The target was an Arm DNA-binding domain-containing protein from Bordetella hinzii, possibly just one domain of it: MPIQVVPLTDARCRRAAFKLGGKNKLPDGGGLYLELKPNGSKTWRMRYVRPSTGKESTLTFGNYPAVSLAAAREKRAEAERKIAAGQDPDLKAAAPPPPPPPATTACRRTPSR

The starting binder was an antibody Fv, numbered sequentially along each of its chains, VH and VL: VH: QVQLKESGPGLVAPSQSLSITCTVSGFSLTDYGVNWVRQPPGKGLEWLGMIDDDGDAGYNSALKSRLSISKDNSKSQVFLKMNSLHTDDTARYYCARSSKKGLDYWGQGTTLTVSS VL: DIQMTQSPASLSASVGETVTITCRASGNVDNYLAWYQQKQGKSPQLLVYYASNLADGVPSRFSGSGSGTQYSLKINSLQPEDFGSYYCQHGYGLPVTFGGGTKLEIK

The predicted pose of the binder on its target:
Amino acid sequence: MPIQVVPLTDARCRRAAFKLGGKNKLPDGGGLYLELKPNGSKTWRMRYVRPSTGKESTLTFGNYPAVSLAAAREKRAEAERKIAAGQDPDLKAAAPPPPPPPATTACRRTPSR
Amino acid sequence: QVQLKESGPGLVAPSQSLSITCTVSGFSLTDYGVNWVRQPPGKGLEWLGMIDDDGDAGYNSALKSRLSISKDNSKSQVFLKMNSLHTDDTARYYCARSSKKGLDYWGQGTTLTVSS
Amino acid sequence: DIQMTQSPASLSASVGETVTITCRASGNVDNYLAWYQQKQGKSPQLLVYYASNLADGVPSRFSGSGSGTQYSLKINSLQPEDFGSYYCQHGYGLPVTFGGGTKLEIK
């Protein structure tokens, strides 16, 4: 049986505290979780698989409460739509492809300078 | 074998700054947090702060303005800096690993004396 | 910040006796409570974590209990090697705080 994630509530997000020796990544579902940090910040993150590489990666959506639970879920849904379309939701990872390298015979510069 | 070892200056004048290094072995700083705890002579333990496996730090509220904790994962080193030292900062300074089992491994500590 | 009130501050007991040390937290620490032993001139050593779990290598004569704001460390059948200082520590939120300590002397 797959383990079901009990969705977060705003009350739980608000009351959550970093725990020495405890669980500090609180899942909401769909790879979205709230990460509790030692400085007291609470950061929205999302685990996903990059469409181009097939490797696991993580998005950062910002900090609670500035990014609300509802806003974090909207950001997860947007990321899911991009992944379903084969697009990487991480804008930095989607940088334009580098220009093609010069052909080996065309790009070889002898040390004539 | 998990080990932690503190090294520091031993004696520092008031108003100066402290820098102590915790060198760890037998585990990766990318897998475990490290805490700093001090103990004045004949007194109890005082938590100073920690740095987690991701490099994020948290501090004792009363000392936060004077403390900085950082690390270098590749050198297996954690650094404690404390500014504006007072004679009350005289203590033995420990680093300790945190895990789901609490502060499970401690260094032997290094003594700091703040005296003119 | 959560403060830990530990009692007694010191006690003396004979080999073979059972002693109990207590910690009261100023707010709920939800079992994120550890106990440490510190022998004279040595570093602290973890005894109990998450209120009641013994750390590796700790003799079964030690036990932790409690919940919420009230926690205890019990030492059955005291041995000569048990003398030293004992500290509780909460890990529920930051800052982490320790109790004031209990010095245990063996008669």
């Amino acid at each position: 049986m797959p383990i079901q994630v009990v969705p977060l509530t705003d009350a739980r997000c608000r009351r959550a505290a970093f725990k020495l020796g405890g669980k500090n990544k609180l899942p909401d579902g769909g790879g979205l979780y709230l990460e509790l940090k030692p400085n007291g910040s609470k950061t929205w993150r999302m685990r996903y698989v990059r469409p181009s590489t097939g490797k696991e990666s993580t998005l950062t959506f910002g900090n609670y409460p500035a990014v609300s639970l509802a806003a974090a879920r909207e950001k997860r849904a947007e990321a899911e739509r991009k992944i379903a379309a084969g697009q990487d939701p991480d804008l930095k990872a989607a940088a334009p492809p580098p220009p093609p390298p010069p052909a080996t015979t065309a790009c070889r510069r002898t040390p004539s300078r | 074998q998990v080990q932690l070892k503190e090294s520091g200056p031993g004696l520092v004048a008031p108003s100066q700054s402290l820098s102590i290094t915790c060198t760890v072995s037998g585990f990766s700083l990318t897998d475990y947090g490290v805490n700093w705890v001090r103990q004045p002579p004949g007194k109890g333990l005082e938590w100073l702060g920690m740095i987690d496996d991701d490099g994020d730090a948290g501090y004792n509220s009363a000392l936060k303005s004077r403390l900085s904790i950082s690390k270098d994962n590749s050198k297996s080193q954690v650094f404690l800096k404390m500014n504006s030292l007072h004679t009350d900062d005289t203590a033995r300074y420990y680093c300790a690993r945190s895990s789901k089992k609490g502060l499970d491994y401690w260094g032997q500590g290094t003594t700091l004396t703040v005296s003119s | 910040d959560i403060q830990m009130t530990q009692s007694p501050a010191s006690l003396s007991a004979s080999v073979g006796e059972t002693v109990t040390i207590t910690c009261r937290a100023s707010g709920n620490v939800d079992n994120y409570l550890a106990w440490y032993q510190q022998k004279q001139g040595k570093s602290p050593q973890l005894l109990v974590y998450y209120a009641s779990n013994l750390a590796d290598g700790v003799p079964s004569r030690f036990s932790g209990s409690g919940s919420g704001t009230q926690y205890s460390l019990k030492i059955n059948s005291l041995q000569p090697e048990d003398f030293g200082s004992y500290y509780c520590q909460h890990g529920y939120g930051l800052p982490v705080t320790f109790g004031g300590g209990t010095k245990l002397e063996i008669k």

The site comprised two loop segments of the target, Ala17 to Gly22 and Pro38 to Asn39, along with the strand residues Lys25, Glu35 and Lys37. At the start, the antibody's CDR-H3 and CDR-L3 surrounded Leu20, CDR-H2 and CDR-L3 shared Phe18 and Pro38, and two CDR-H2 aspartates paired with Lys37. All structures and outcomes here were computed, and no affinity was measured.

Trial 1 changed VH serine 98 to threonine and VL leucine 94 to methionine. The serine had rested against the target's Leu20, and the leucine against Phe18 and Pro38. Predicted affinity increased, and this variant became the running best. Both new residues kept the same partners, although VH Asp56 lost its salt bridge to Lys37, VH Leu103 left Leu20 and VL Tyr32 left Gly22. Threonine's extra methyl group or methionine's flexibility may have improved the nonpolar fit.

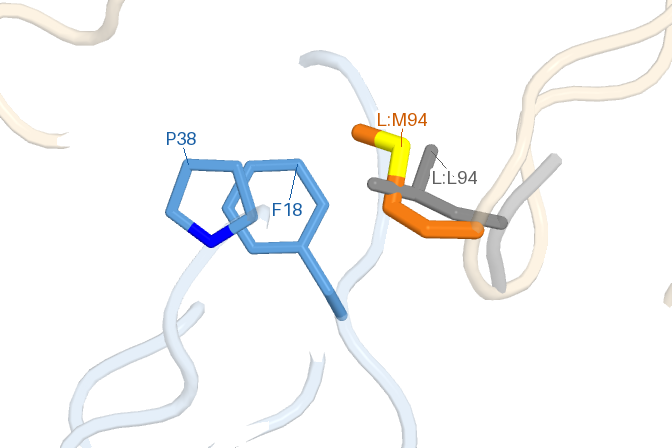
VL leucine 94 to methionine beside Phe18 and Pro38, with the old side chain gray, the new one orange and target residues blue. These views use one predicted model apiece and draw its polar contacts as dashes; only those that persist from model to model count as bonds in the text.

Trial 2 changed VH aspartate 54 to glutamine and VL tyrosine 92 to isoleucine. In the running best, the aspartate formed a salt bridge with the target's Lys25 while lying near Glu35, and the tyrosine touched Ala17 and Lys19. The variant scored far below the running best. Its pose shifted, and neither new residue held a steady contact. Losing the charge pair, the broad aromatic surface or both probably loosened the interface.

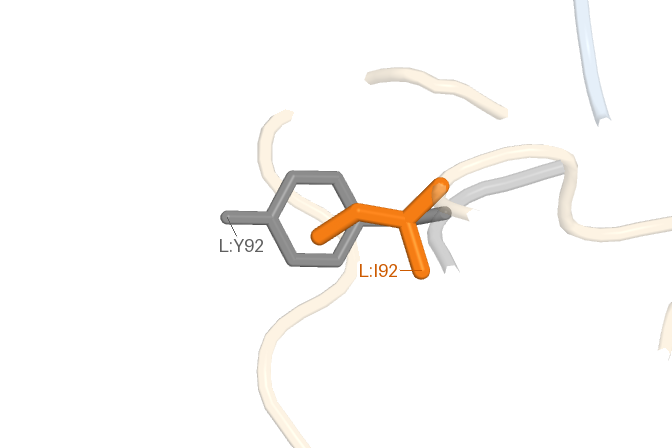
VL tyrosine 92 to isoleucine, with the old binder overlaid on the new pose and no target residue near enough to draw.

In trial 3, the edits were VH glycine 58 to serine and VL glycine 93 to glutamate. The first glycine grazed the target's Pro38 and Asn39, and the second made a backbone hydrogen bond with Phe18. This pair underperformed badly in silico, and the antibody could not be placed reliably. Serine may have crowded the Pro38 loop, or glutamate's charge may have been unwelcome beside Phe18.

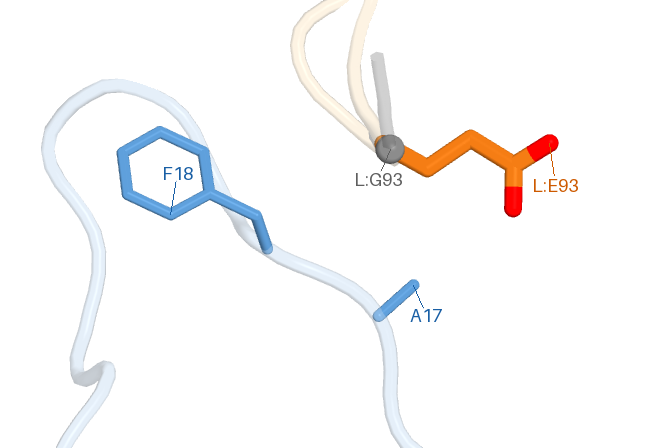
VL glycine 93 to glutamate, overlaid on the earlier pose near Ala17 and Phe18.

Trial 4 combined VH asparagine 35 to leucine with VH aspartate 56 to glutamate. The asparagine had only brushed the target's Leu20, while the aspartate touched Pro38 and sat near the like-charged Glu35. The design was predicted to bind worse than the running best. Yet VH Leu35 and Met50 now met Leu20, Glu56 lay against Lys37, and Asp52 and Asp54 gained salt bridges to that lysine. These contacts did not explain the decline, and showed that added contacts need not improve a design.

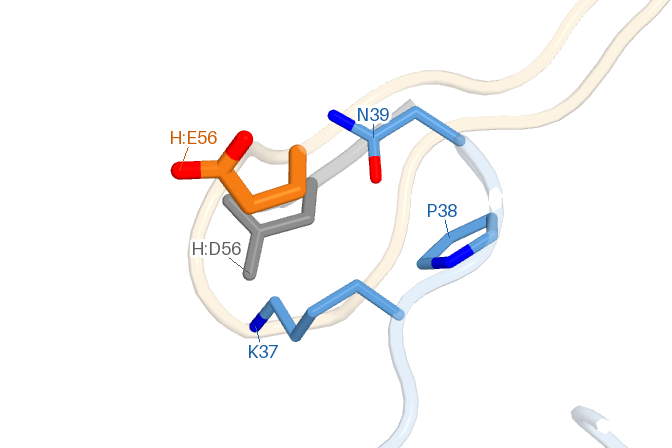
VH aspartate 56 to glutamate, with target Lys37, Pro38 and Asn39.

Trial 5 made three edits: VH aspartate 54 to glutamate, VL tyrosine 32 to arginine and VL leucine 33 to valine. The aspartate paired with the target's Lys25 near Glu35, the tyrosine lay along Lys19, and the leucine had no steady target contact. The variant outperformed the running best in silico and replaced it. Glu54 and Arg32 kept their predecessors' contacts, and Val33 stayed off the target. Glutamate's longer reach might have eased the salt bridge, but the unchanged contacts singled out no edit.

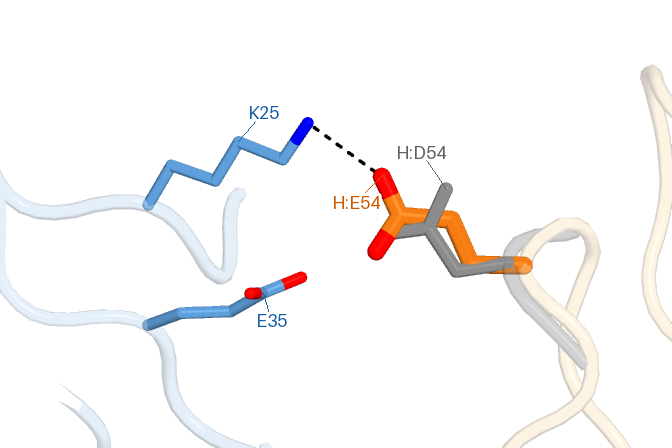
VH aspartate 54 to glutamate, with target Lys25 and Glu35.

Trial 6 changed VH asparagine 35 to glycine and VL glycine 91 to serine. Both bordered the target's Leu20, the asparagine lightly and the glycine through a backbone hydrogen bond. Predicted affinity decreased. Ser91 kept that bond and pressed against Leu20, which gained VH Met50 as a neighbor but lost VL Val96, while Gly35 made no steady contact. Trimming one wall of this pocket and building up another may have seated the leucine less well.

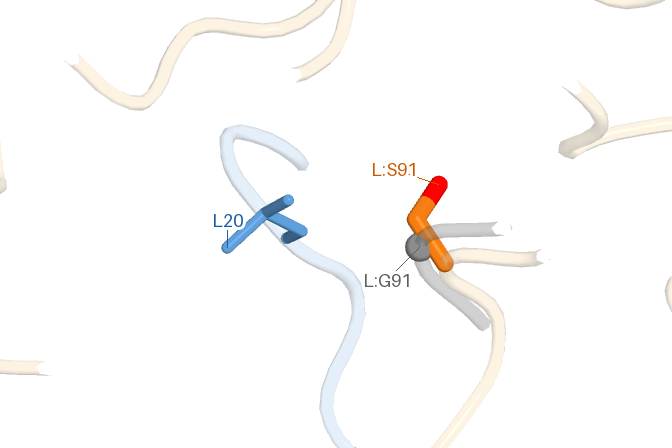
VL glycine 91 to serine, beside target Leu20.

Trial 7 brought together VH glutamate 54 to glutamine, glycine 58 to isoleucine and lysine 100 to leucine. The glutamate paired with the target's Lys25, the glycine skimmed Pro38 and Asn39, and the lysine skimmed Gly21. The result scored far below the running best, with no dependable binding mode. As in trial 2, glutamine removed the charge facing Lys25, though a branched side chain at position 58 could also have been responsible.

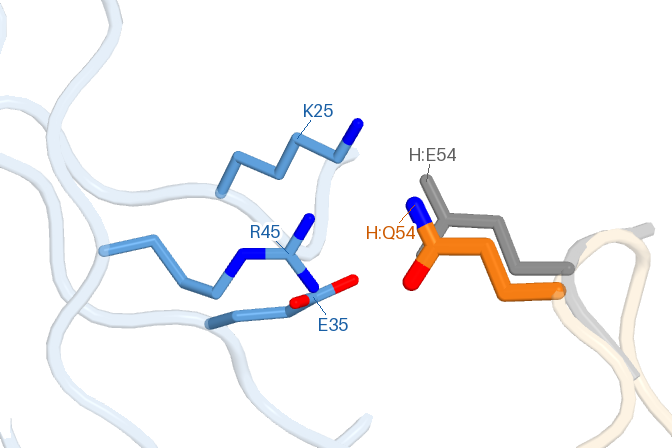
VH glutamate 54 to glutamine, overlaid on the earlier pose near Lys25, Glu35 and Arg45.

Trial 8 changed VH aspartate 56 to asparagine and VL glycine 93 to leucine. The aspartate lay against the target's Lys37 and Pro38, close to Glu35, and the glycine's backbone bonded to Phe18. The variant was predicted to bind better and became the running best. Asn56 kept both packing partners and hydrogen-bonded to Glu35, while VH Asp53 gained a salt bridge to Lys25 and VH Asp52 reached Phe18, also nearing Glu35. Leu93 only grazed Ala17 and Phe18, without the backbone bond, and VL Tyr92 left Ala17. The likeliest benefit was turning a repulsion with Glu35 into a hydrogen bond, although that edit was not tested alone.

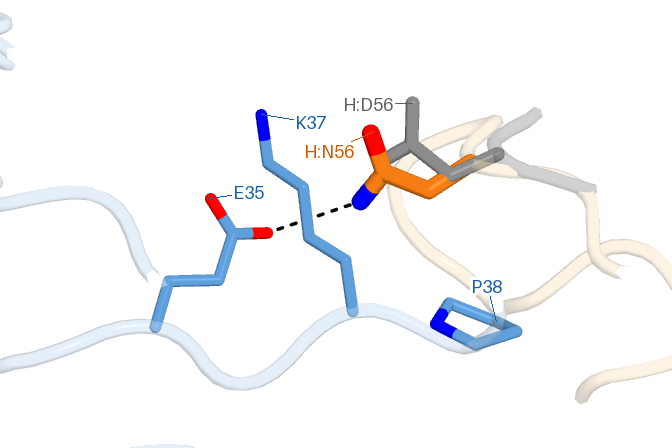
VH aspartate 56 to asparagine, with target Glu35, Lys37 and Pro38.

Trial 9 changed VH asparagine 35 to tryptophan and VH asparagine 56 to tryptophan. The former lay at the edge of the target's Leu20, and the latter contacted Glu35, Lys37 and Pro38. Predicted affinity decreased sharply, and no trustworthy complex emerged. One or both large rings probably lacked room where a small amide had fitted.

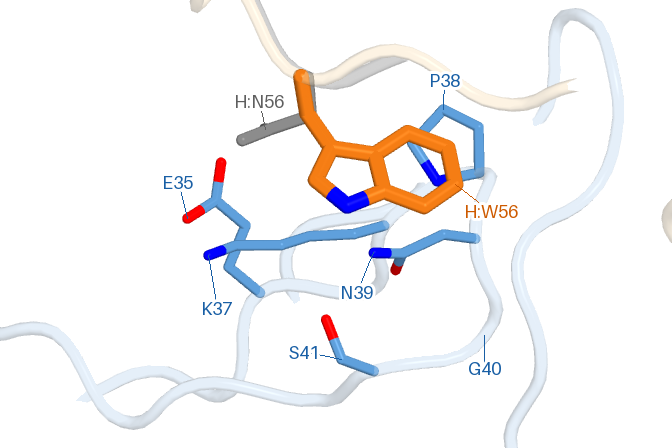
VH asparagine 56 to tryptophan, overlaid on the earlier pose near Glu35 and Lys37 to Ser41.

The edits in trial 10 were VH glycine 58 to leucine and VL tyrosine 92 to arginine. The glycine sat just off the target's Pro38 and Asn39, and the tyrosine rested on Lys19. The pair was predicted to bind far worse, and its placement was uncertain. Leucine may have obstructed the loop, while arginine replaced a ring with a positive charge next to a lysine.

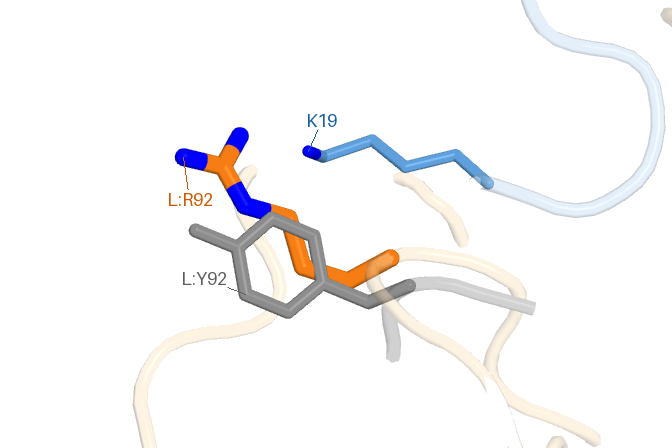
VL tyrosine 92 to arginine, overlaid on the earlier pose near Lys19.

Trial 11 changed VH asparagine 35 to aspartate and VH aspartate 53 to asparagine. The asparagine had lightly touched the target's Leu20, and the aspartate had paired with Lys25. The variant underperformed by a wide margin in silico. It adopted a different pose, with Asp35 hydrogen-bonded to the target's Gln4 and Asn53 making no steady contact. A charge beside Leu20, or the loss of one facing Lys25, plausibly disfavored the original arrangement.

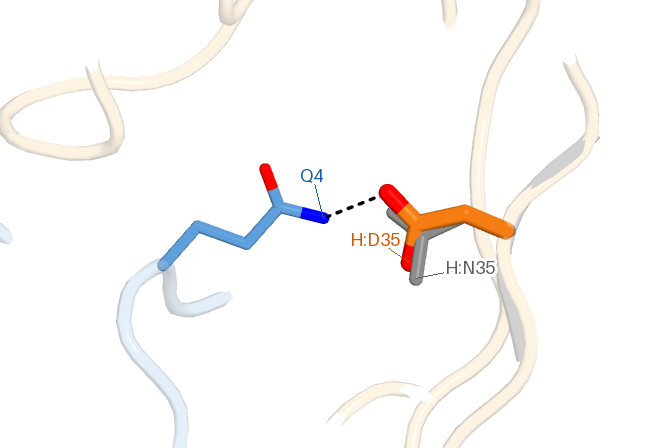
VH asparagine 35 to aspartate near Gln4, with the old binder overlaid on the new pose.

Trial 12 changed VH threonine 98 to serine and VL methionine 94 to leucine, restoring the starting residues. The threonine touched the target's Leu20, and the methionine touched Phe18 and Pro38. This design scored far below the running best. The restored residues reached the same partners, but the pose shifted. Together with trial 1, this suggested that the precise shape of at least one of these side chains mattered.

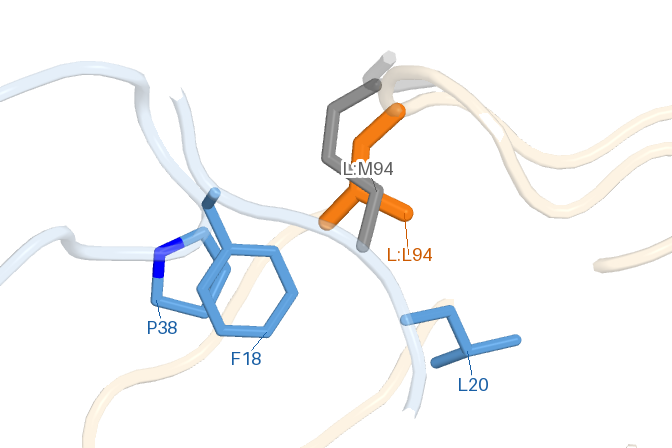
VL methionine 94 to leucine, with target Phe18, Leu20 and Pro38.

Trial 13 changed VH aspartate 52 to threonine, aspartate 53 to lysine and glycine 58 to arginine. Asp52 touched the target's Phe18 and Pro38 near Glu35, Asp53 paired with Lys25, and Gly58 skirted Pro38 and Asn39. Predicted affinity fell steeply, and the model found no convincing pose. The edits made an acidic loop much more positive, which probably suited neither Lys25 nor Lys37.

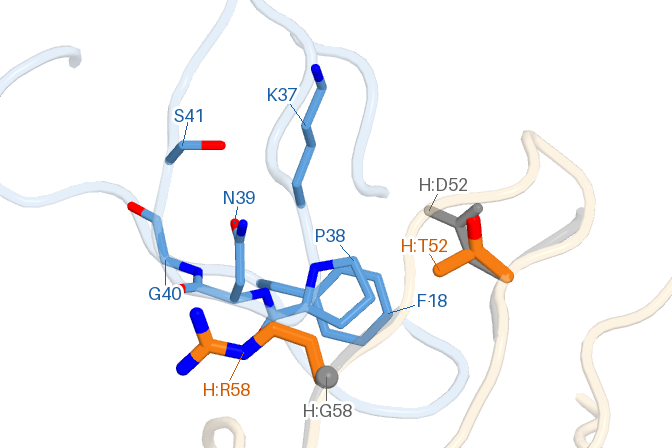
VH aspartate 52 to threonine and glycine 58 to arginine, overlaid on the earlier pose near Phe18 and Lys37 to Ser41.

Trial 14 combined VH glutamate 54 to tyrosine, VH threonine 98 to methionine and VL arginine 32 to glutamine. The old residues had contacted the target's Lys25, Leu20 and Lys19, respectively. The variant was predicted to bind much worse and could not be docked with confidence. Removing the acid at position 54 again accompanied a large loss, although methionine might also have overfilled the space beside Leu20.

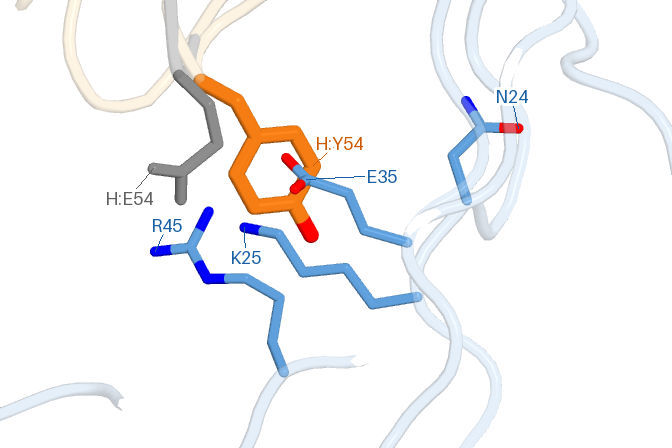
VH glutamate 54 to tyrosine, overlaid on the earlier pose near Asn24, Lys25, Glu35 and Arg45.

Trial 15 changed VH asparagine 35 to methionine, VH glycine 58 to asparagine and VL valine 96 to isoleucine. The asparagine brushed the target's Leu20, the glycine brushed Pro38 and Asn39, and the valine sat firmly against Leu20. The combination scored far below the running best, leaving its orientation unresolved. Each edit added bulk, so crowding around Leu20 or Pro38 was a reasonable explanation.

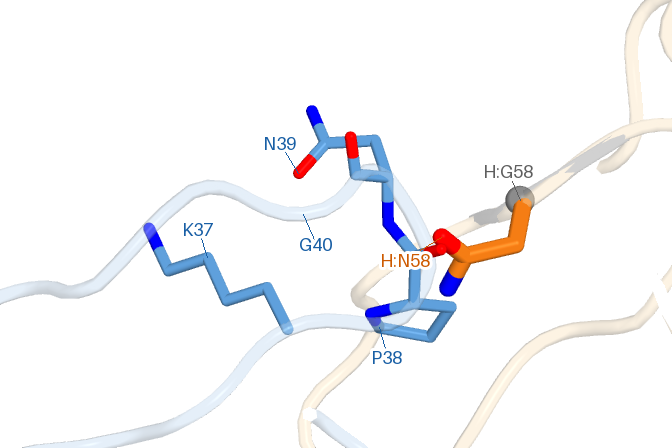
VH glycine 58 to asparagine, overlaid on the earlier pose near Lys37 to Gly40.

Trial 16 changed VH asparagine 56 to aspartate and VH serine 99 to isoleucine. The asparagine bonded to the target's Glu35 and touched Lys37 and Pro38, while the serine grazed Gly21. Predicted affinity decreased greatly. Asp56 kept Lys37 but lost Pro38 and put a like charge near Glu35, Ile99 made no steady contact, and the salt bridge from VH Asp53 to Lys25 disappeared. This mirrored trial 8 and supported a neutral amide at position 56, though isoleucine may have contributed.

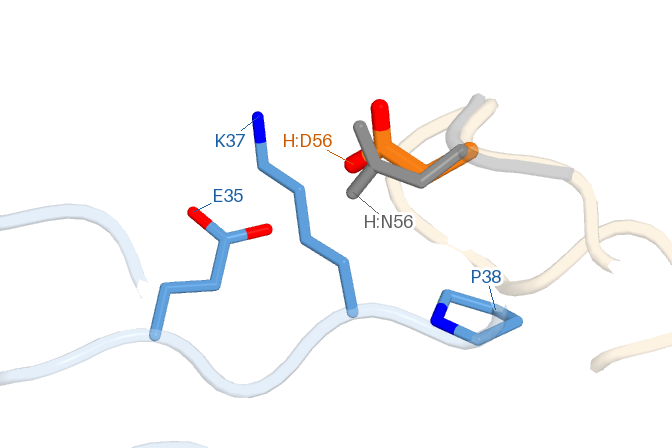
VH asparagine 56 to aspartate, with target Glu35, Lys37 and Pro38.

Trial 17 changed VL arginine 32 to tyrosine and VL methionine 94 to leucine. The arginine lay along the target's Lys19, and the methionine against Phe18 and Pro38. The variant heavily underperformed the running best in silico. Both replacements kept those contacts, but VH Asp52 lost Phe18, a small change for so large a decline. Leucine at position 94 was shared with trial 12, pointing toward a preference for methionine without isolating it.

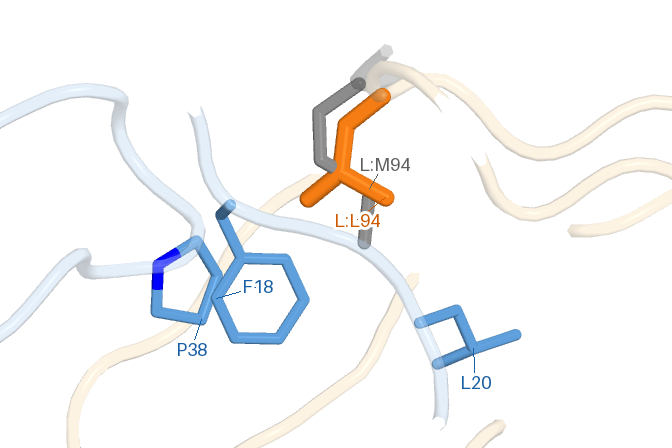
VL methionine 94 to leucine, shown against target Phe18, Leu20 and Pro38.

The overall best was the design from trial 8, which had a confidently modelled interface and was predicted to bind far better than the start. It carried VH Glu54, Asn56 and Thr98, and VL Arg32, Val33, Leu93 and Met94.

Its sequence was: VH: QVQLKESGPGLVAPSQSLSITCTVSGFSLTDYGVNWVRQPPGKGLEWLGMIDDEGNAGYNSALKSRLSISKDNSKSQVFLKMNSLHTDDTARYYCARTSKKGLDYWGQGTTLTVSS VL: DIQMTQSPASLSASVGETVTITCRASGNVDNRVAWYQQKQGKSPQLLVYYASNLADGVPSRFSGSGSGTQYSLKINSLQPEDFGSYYCQHGYLMPVTFGGGTKLEIK

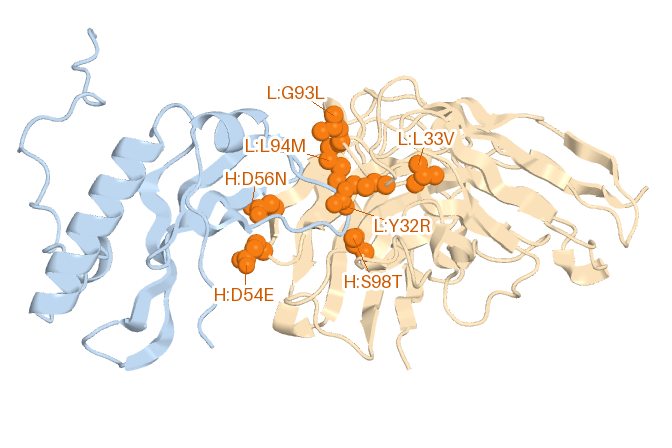
The whole final complex, with the target pale blue, the binder pale orange and side chains that differ from the start as orange spheres.

The predictions favored a close nonpolar fit around the target's Leu20, Phe18 and Pro38. Leu20 was held by the compact VH Thr98 and VL Val96 and by the backbone of VL Gly91. Phe18 and Pro38 were covered by two flexible methionines, VH Met50 and VL Met94, together with VH Asp52. Along Lys19, the predictions favored the extended surfaces of VL Tyr92 and Arg32. At the charged strands, they favored acids at VH 53 and 54 facing Lys25, and a neutral hydrogen-bond donor, VH Asn56, facing Glu35.

The predictions argued against neutralizing those acids, making CDR-H2 positive, placing an acid or a large ring at VH 56, or returning VL 94 to leucine. Every variant that replaced VH Asn35 or Gly58 also scored lower, so their light contacts offered no evidence of spare room. Because edits always came in groups, these preferences were best supported where the same pattern recurred across trials.